# Mutating an antibody Fv against a Paenibacillus helix-turn-helix protein

The target is an HTH cro/C1-type domain-containing protein from Paenibacillus, possibly just one domain of it.

Target: MTDREQVLLGKRIRDIRKARGYSQEHLAEISGFHYTYIGGLERAQKNVTLANLIKIASALEVGVYDLFEYTRISSTTDKKSSDIEKIMEVLIKLPTRDVKKIKDFVYNMFEDKI

Starting Fv: VH: QVQLQQSDAELVKPGASVKISCKASGYLAIYFIMHWVKQKPEQGLEWIGYILIFNGYKKYNEKFKGKATLTADKSSSTAYMQLNSLTSEDSAVYFCKMGPVYYWGQGTTLTVSS VL: DIVMTQSQKFMSTSLGNRVSVTCKASQNIGSNLAWFQQKPGQSPKTLIYSASKRMSGVPDRFTGSGSGTDFTLTINNVQSEDLAEYFCQQYYGGTRTFGGGTKLEIK

Predicted starting complex, target first:
Amino acid sequence: MTDREQVLLGKRIRDIRKARGYSQEHLAEISGFHYTYIGGLERAQKNVTLANLIKIASALEVGVYDLFEYTRISSTTDKKSSDIEKIMEVLIKLPTRDVKKIKDFVYNMFEDKI
Amino acid sequence: QVQLQQSDAELVKPGASVKISCKASGYLAIYFIMHWVKQKPEQGLEWIGYILIFNGYKKYNEKFKGKATLTADKSSSTAYMQLNSLTSEDSAVYFCKMGPVYYWGQGTTLTVSS
Amino acid sequence: DIVMTQSQKFMSTSLGNRVSVTCKASQNIGSNLAWFQQKPGQSPKTLIYSASKRMSGVPDRFTGSGSGTDFTLTINNVQSEDLAEYFCQQYYGGTRTFGGGTKLEIK
């Protein structure tokens, strides 16, 4: 896990914890840690195992994937990936027949490249 | 995938005690918070408390302190709830469940005969 | 204690209609709310957590909205299998409390 990923994870845990109305001490009690571990994790000073993430997610009553929400948002900063995501958002809103028209157009336009 | 299997229905006399079990199976099941919930006929749901199977940490709803005792057996991945000094007010279906994002047990019906 | 109120105990609708089940908290709970479905003779099933996040495998026609004190579960295009009781639950801080439930009947 990179330093950036640890920072985003720590911020996400802190935000969920505060939203639950929990102190670091209370989260530590529920998750089975010393409160200094929770503080260190939120400040991105700890590497974390999957088992420890499960304990924290369980204590916060979210899925483990919810702890990585800020990481998922950050990963869309790649321009190609961002453009693909924007295209997908449009296609999802269109009727099936219009999605088919777009597919046929794209295939015809770029047939010699694909 | 976590599955929760509760013990069979109980018919008991007032003043007795009963112990209800909830066996958790699945990947890393002992690390999830196990909640206990009471449902009376024609009434709502009440949270009794929770326990973490892996270390025995527990918290009770104040209303159920002295009525309910939560324990766990880590080696069998089983949580237990003992209900003491039973009255007709304790007749209910009791559920175990893992957090808001996970599964409920099938329920254990307790009938306290008057 | 945080009291959760579901003002409608019973609701009746027709197939294909849209219904809204409401839940009100006695204090600000942010988005710390879950919605459960309980079919007759069955255990509850979690539909929505964090007020608006749908559980995996729950149809898109179920949506949750609201924050603070006022919350809504909306069921679009009601199907026959949606015949159930619907409960809200708060999980702000150290306590958990449930709404009284709303029974949905389909004509």
């Amino acid at each position: 896990m990179t330093d950036r990923e640890q920072v985003l994870l720590g911020k996400r845990i802190r935000d969920i914890r505060k939203a639950r109305g929990y102190s670091q001490e209370h989260l530590a009690e529920i998750s089975g840690f010393h409160y200094t571990y929770i503080g260190g994790l939120e400040r991105a000073q700890k590497n974390v195992t999957l088992a420890n993430l499960i304990k924290i997610a369980s204590a916060l009553e979210v899925g483990v994937y919810d702890l990585f929400e800020y990481t998922r948002i950050s990963s869309t900063t790649d321009k190609k990936s961002s453009d693909i995501e924007k295209i997908m958002e449009v296609l999802i809103k269109l009727p099936t027949r219009d999605v088919k028209k777009i597919k046929d157009f794209v295939y015809n336009m770029f047939e010699d490249k694909i | 995938q976590v599955q929760l299997q509760q013990s069979d229905a109980e018919l008991v006399k007032p003043g007795a005690s009963v112990k209800i079990s909830c066996k958790a199976s699945g990947y890393l099941a002992i690390y999830f918070i196990m909640h206990w919930v009471k449902q009376k006929p024609e009434q709502g749901l009440e949270w009794i408390g929770y326990i973490l199977i892996f270390n025995g940490y527990k918290k009770y709803n104040e209303k159920f302190k002295g009525k309910a005792t939560l324990t766990a057996d880590k080696s069998s991945s089983t949580a237990y709830m003992q209900l003491n000094s039973l009255t007709s007010e304790d007749s209910a279906v009791y559920f175990c469940k893992m957090g808001p994002v996970y599964y409920w047990g099938q329920g254990t019906t307790l009938t306290v005969s008057s | 204690d945080i009291v959760m109120t579901q003002s409608q105990k019973f609701m009746s609708t027709s197939l294909g209609n849209r219904v809204s089940v409401t839940c009100k908290a006695s204090q600000n709970i942010g988005s710390n709310l879950a919605w459960f479905q309980q079919k007759p003779g069955q255990s509850p099933k979690t539909l929505i957590y964090s007020a608006s996040k749908r559980m995996s495998g729950v149809p898109d026609r179920f949506t949750g909205s609201g924050s603070g004190t006022d919350f809504t579960l909306t069921i679009n295009n009601v199907q026959s299998e949606d015949l159930a009781e619907y409960f809200c639950q708060q999980y702000y801080g150290g306590t958990r409390t449930f709404g009284g439930g709303t029974k949905l009947e389909i004509k």

The site is mostly helical and includes target A19 to Y22, E29 and I30, and the stretch from I54 to E61. Numbering runs sequentially along each chain, not by an antibody scheme. All structures and changes in binding here are computed, and none has been checked by measurement. Each trial is compared with the template, the best design so far.

## Trial 1: heavy V101H

Heavy V101 in CDR-H3 rests against target V62. With histidine, predicted affinity is essentially unchanged, so the template stays. H101 only grazes target E61, suggesting that the V62 contact is dispensable.

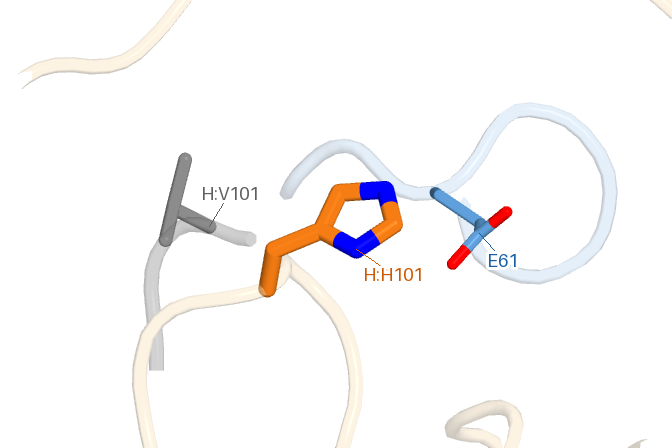
Heavy V101H by target E61, with the old side chain gray, the new one orange and target residues blue. These views use one predicted model apiece and draw its polar contacts as dashes; some don't hold up in repeat predictions, and the text doesn't count them.

## Trial 2: heavy Y31D + light N32Q + light K53R

Heavy Y31 lies against target K55. Light N32 hydrogen-bonds to target R20 and the A19 backbone, while light K53 forms salt bridges with target D66 and E69, near R12.

Predicted affinity decreases, and the complex cannot be modelled reliably. Losing the ring or lengthening the amide could be responsible.

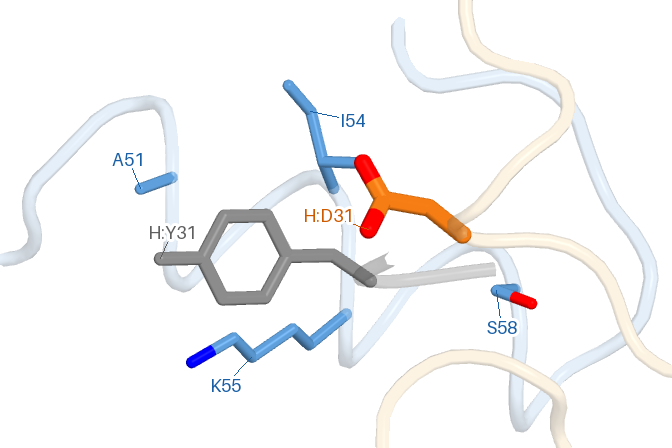
Heavy Y31D with target I54, K55 and S58.

## Trial 3: heavy L28K + heavy F54R

Heavy L28 in CDR-H1 touches target I54, and heavy F54 in CDR-H2 touches target K55. The pair decreases predicted affinity and leaves the pose uncertain. Replacing hydrophobic groups with positive charges near a lysine is a plausible cause.

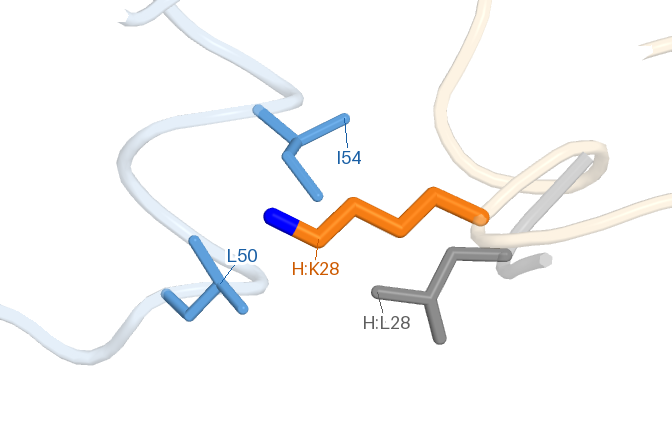
Heavy L28K overlaid on the template's pose, with target L50 and I54.

## Trial 4: light R96A

Light R96 in CDR-L3 hydrogen-bonds to target Y22 and forms a salt bridge with target E61. Predicted affinity decreases with alanine, and no dependable pose emerges. A methyl group can make neither interaction, so the arginine probably anchors the interface.

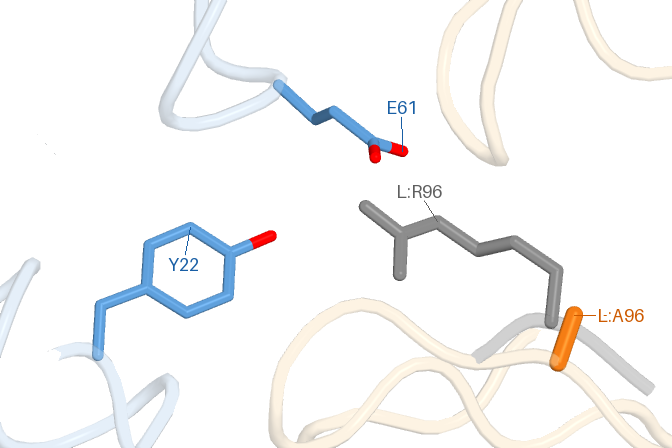
Light R96A with target Y22 and E61.

## Trial 5: heavy I33L + heavy V101L + light Y91H

Heavy I33 in CDR-H1 nestles against target I30, S58 and A59, with a backbone hydrogen bond to S58. Heavy V101 meets target V62, and light Y91 lies along target R20.

The result is a decrease in predicted affinity, without a trustworthy pose. Altered packing at any of these positions could explain it.

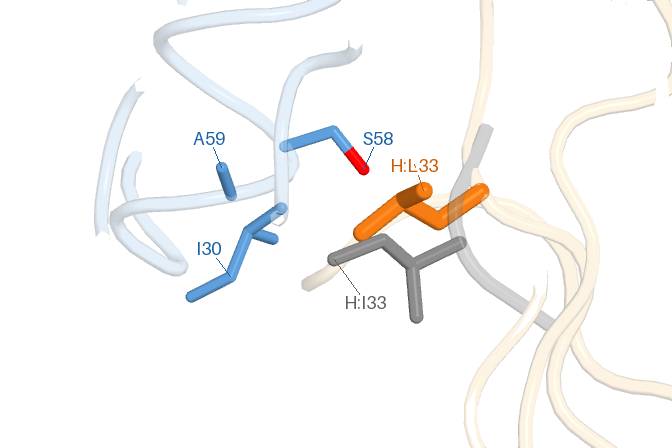
Heavy I33L with target I30, S58 and A59.

## Trial 6: heavy I33R + light G94S + light R96H

Heavy I33 contacts target I30, S58 and A59, light G94 brushes target Y22, and light R96 pairs with target E61. Predicted affinity decreases, and the binding mode is unresolved. Histidine is short and mostly neutral, so losing the salt bridge may suffice, though arginine could also crowd heavy position 33.

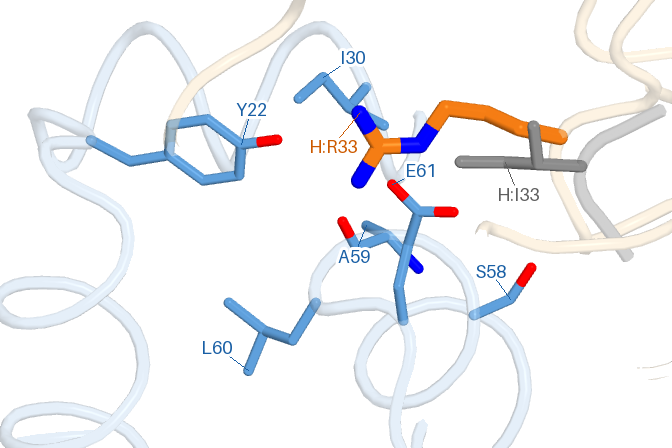
Heavy I33R overlaid on the template's pose, with target I30, S58, A59 and E61.

## Trial 7: heavy Y50W

Heavy Y50 in CDR-H2 makes only glancing contact with target I30. Tryptophan decreases predicted affinity, and the Fv cannot be placed with confidence. So little contact hardly explains this, but the tyrosine may help shape the binding surface.

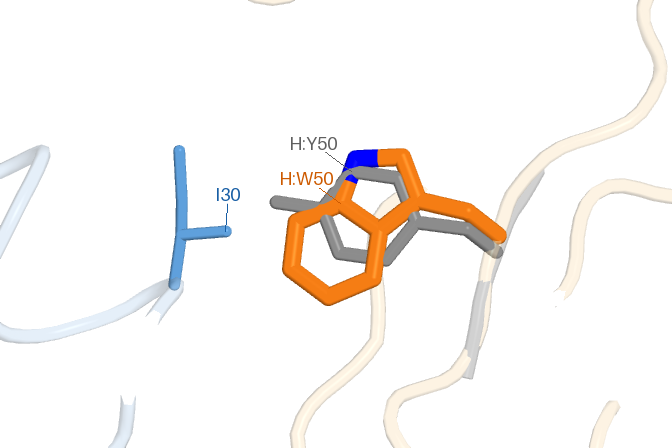
Heavy Y50W overlaid on the template's pose, with target I30.

## Trial 8: heavy M34I + light G30N + light G93Q

Neither heavy M34 nor light G30 in CDR-L1 touches the target consistently. Light G93 in CDR-L3 hydrogen-bonds through its backbone to target R20 and Y22.

Predicted affinity increases greatly, making this the new template. Light N30 hydrogen-bonds to the target A19 backbone. Light Q93 keeps the R20 bond, and both rests on target G21 and bonds to its backbone. Heavy I34 still has no lasting contact. Elsewhere, heavy N55 gains a hydrogen bond to the target I30 backbone, and light G94 gains one to target Y22. Satisfying exposed backbone groups probably helps, but no single mutation can be credited.

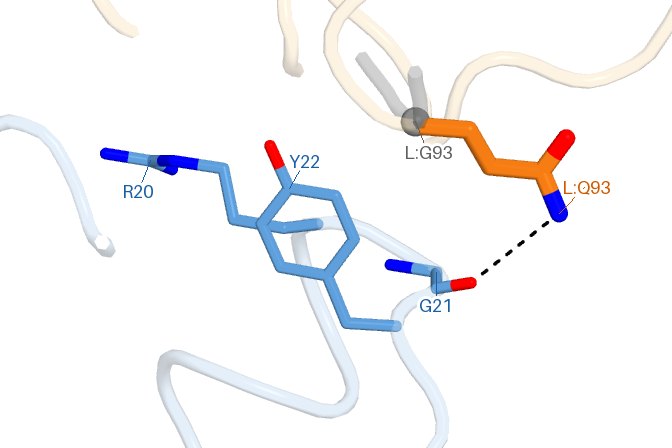
Light G93Q with target R20, G21 and Y22.

## Trial 9: heavy L28F + heavy F54N + heavy Y57T

Heavy L28 now just skims target I54, heavy F54 leans on target K55, and heavy Y57 covers target E29 and I30. Predicted affinity decreases sharply, with no reliable pose. Removing both CDR-H2 rings probably strips away useful packing, although L28F may contribute.

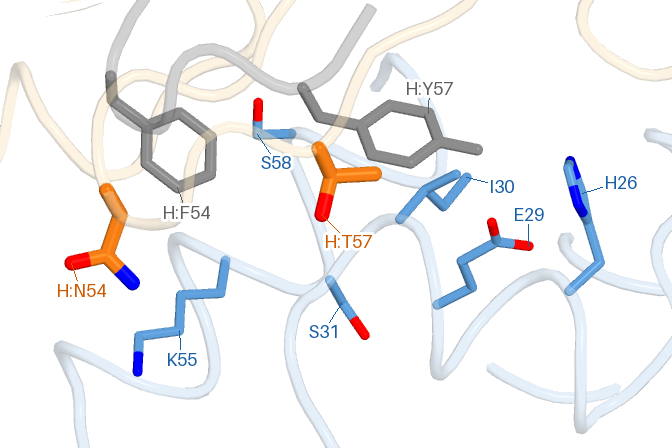
Heavy Y57T + F54N with target E29, I30, K55 and S58.

## Trial 10: heavy I33V

In this template, heavy I33 touches target A59 and E61. Valine increases predicted affinity and is carried forward. V33 keeps only the E61 contact. It retains isoleucine's beta branch with one carbon fewer, which may fit a tight space better.

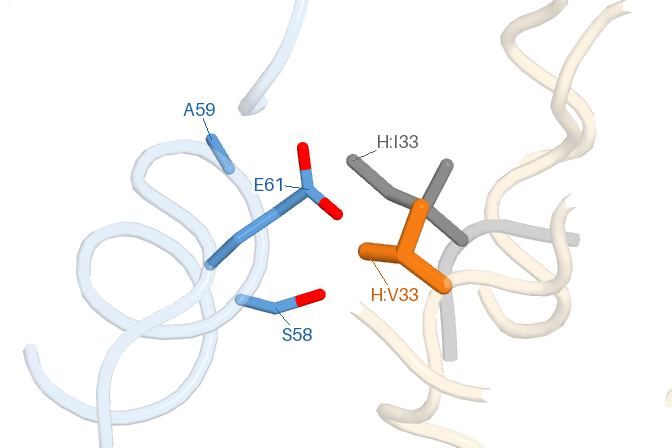
Heavy I33V with target S58, A59 and E61.

## Trial 11: heavy G99E + light Q93G

Heavy G99 in CDR-H3 grazes target E61. Light Q93 sits on target G21 and shares a backbone hydrogen bond with R20.

A large decrease in predicted affinity follows. The pose shifts, and heavy E99 presses against target E61, where the carboxylates probably repel. Light G93 keeps the R20 bond and regains the one to target Y22.

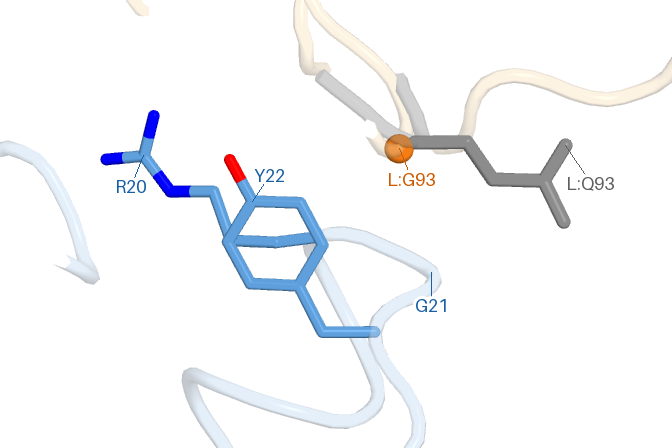
Light Q93G with target R20, G21 and Y22.

## Trial 12: light S31G + light Q93G

Light S31 in CDR-L1 has no persistent contact, while light Q93 engages target R20 and G21. Predicted affinity holds about level, and the template stays. Light G93 preserves the R20 backbone bond, though light N30 loses its bond to target A19. The glutamine side chain appears expendable.

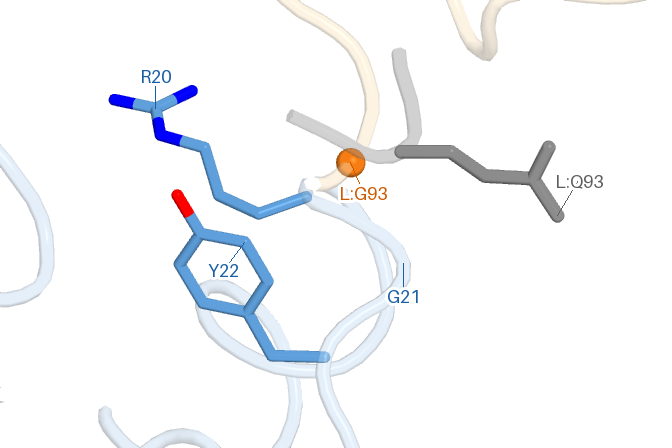
Light Q93G beside target R20, G21 and Y22.

## Trial 13: heavy Y102H + light K53T + light Q93G

Heavy Y102 in CDR-H3 brushes target G63 and D66. Light K53 in CDR-L2 pairs with target E69 near R12, and light Q93 meets target R20 and G21.

Predicted affinity decreases steeply, and the pose becomes uncertain. Since Q93G was tolerated in trial 12, the other mutations are likelier causes.

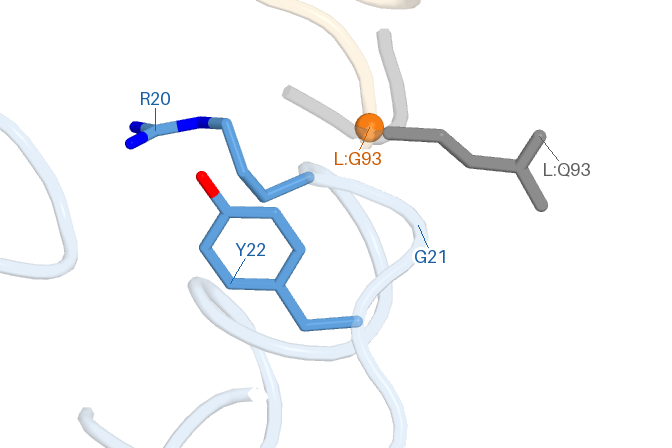
Light Q93G near target R20, G21 and Y22.

## Trial 14: heavy G99E

Heavy G99, at the edge of target E61, now changes alone. Predicted affinity decreases greatly. Heavy P100 gains contact with target V62, but heavy E99 again sits near target E61. This mutation is enough to account for trial 11, probably through charge repulsion.

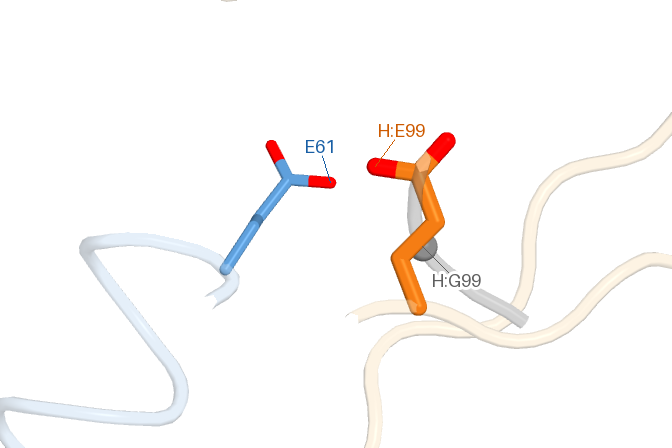
Heavy G99E with target E61.

## Trial 15: heavy I30E + light Q93G

Heavy I30 in CDR-H1 has no regular target contact, and light Q93 touches target R20 and G21. Together the mutations increase predicted affinity, and both enter the template.

Light G93 bonds through its backbone to target R20 and Y22, while heavy E30 makes no lasting contact. Trial 12 hints that I30E supplies the gain, but it is never tested alone, and its contacts offer no explanation.

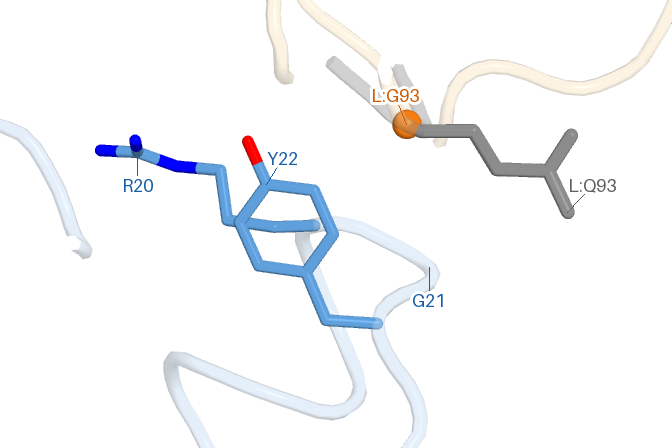
Light Q93G alongside target R20, G21 and Y22.

## Trial 16: light S31G + light K53T

Light S31 remains out of steady contact, and light K53 now lies near the positive target R12 without a salt bridge. Predicted affinity is about the same, so neither mutation is kept.

Neither new residue engages the target. Heavy Y31 loses contact with target K55, and light G93 loses its bond to target Y22. Tolerance of K53T points toward heavy Y102H in trial 13, although the templates differ.

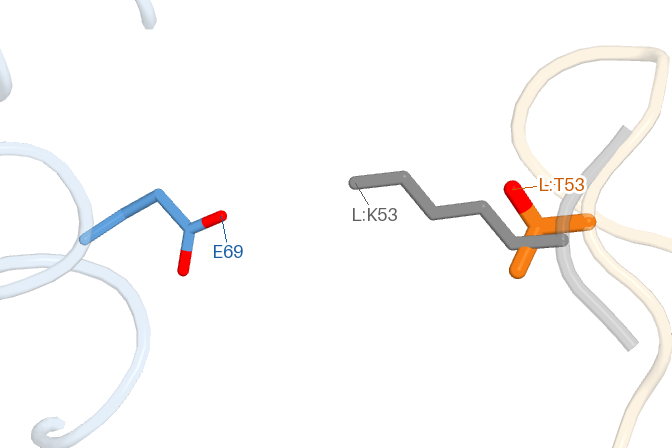
Light K53T with target E69.

## Trial 17: heavy Y31W + light G93V

Heavy Y31 lies across target I54 and K55, with a backbone hydrogen bond to S58. Light G93 bonds to target R20 and Y22.

Predicted affinity decreases by a wide margin. Heavy W31 keeps the same contacts, while light V93 retains the R20 bond and leans on target G21 and Y22, losing the Y22 bond. Branched valine may strain a loop that accepts glycine or glutamine, but the larger ring could also be responsible.

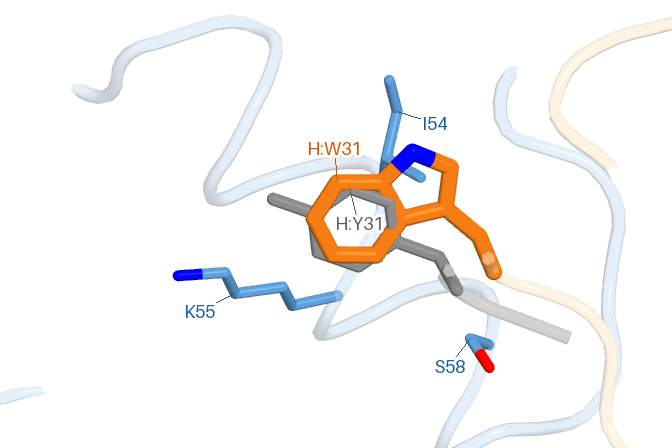
Heavy Y31W with target I54, K55 and S58.

## Trial 18: heavy V33I + heavy Y50D

Heavy V33 touches target E61, and heavy Y50 skims target I30. The pair brings a large decrease in predicted affinity and no dependable pose. Restoring isoleucine undoes trial 10, and aspartate may remove the support that the tyrosine provides.

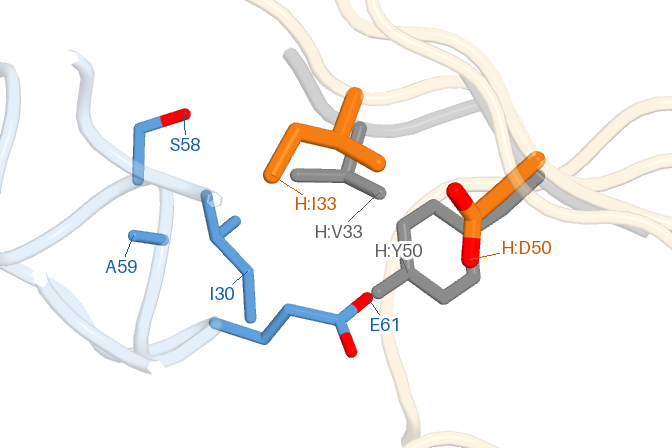
Heavy V33I + Y50D overlaid on the template's pose, with target I30, S58, A59 and E61.

## The resulting design

The best design is the template from trial 15, carrying heavy I30E + I33V + M34I and light G30N. Its predicted affinity is far above the start's, and its interface is modelled with confidence.

Final Fv: VH: QVQLQQSDAELVKPGASVKISCKASGYLAEYFVIHWVKQKPEQGLEWIGYILIFNGYKKYNEKFKGKATLTADKSSSTAYMQLNSLTSEDSAVYFCKMGPVYYWGQGTTLTVSS VL: DIVMTQSQKFMSTSLGNRVSVTCKASQNINSNLAWFQQKPGQSPKTLIYSASKRMSGVPDRFTGSGSGTDFTLTINNVQSEDLAEYFCQQYYGGTRTFGGGTKLEIK

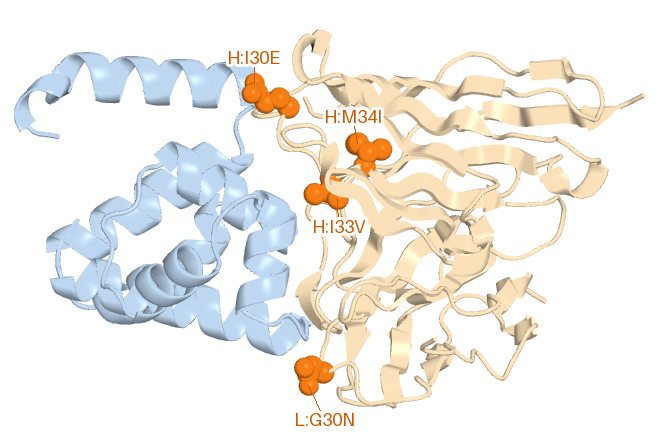
The final complex, with the target pale blue, the binder pale orange and side chains that differ from the start as orange spheres.

## What this target wants

The predictions favor a positive, hydrogen-bonding environment around target E61. Light R96 supplies the salt bridge and heavy H35 a hydrogen bond, with heavy P100 and V33 packed alongside. Valine is preferred to isoleucine at heavy 33.

Along target A19 to Y22, the favored design uses the amides of light N30 and N32, the rings of light Y91 and Y92, and the backbone of light 93, where glycine or glutamine fits.

The helical patches around target I30 and K55 appear to want hydrophobic and aromatic cover from heavy L28, Y31, L52, F54 and Y57, with heavy N55 bonding to the target I30 backbone. Most evidence for these two regions comes from contacts and combined mutations, so individual contributions are uncertain.

The predictions argue most directly against removing light R96, putting glutamate at heavy 99 and enlarging heavy Y50 to tryptophan. Heavy 101 and light 31 and 53 look more forgiving.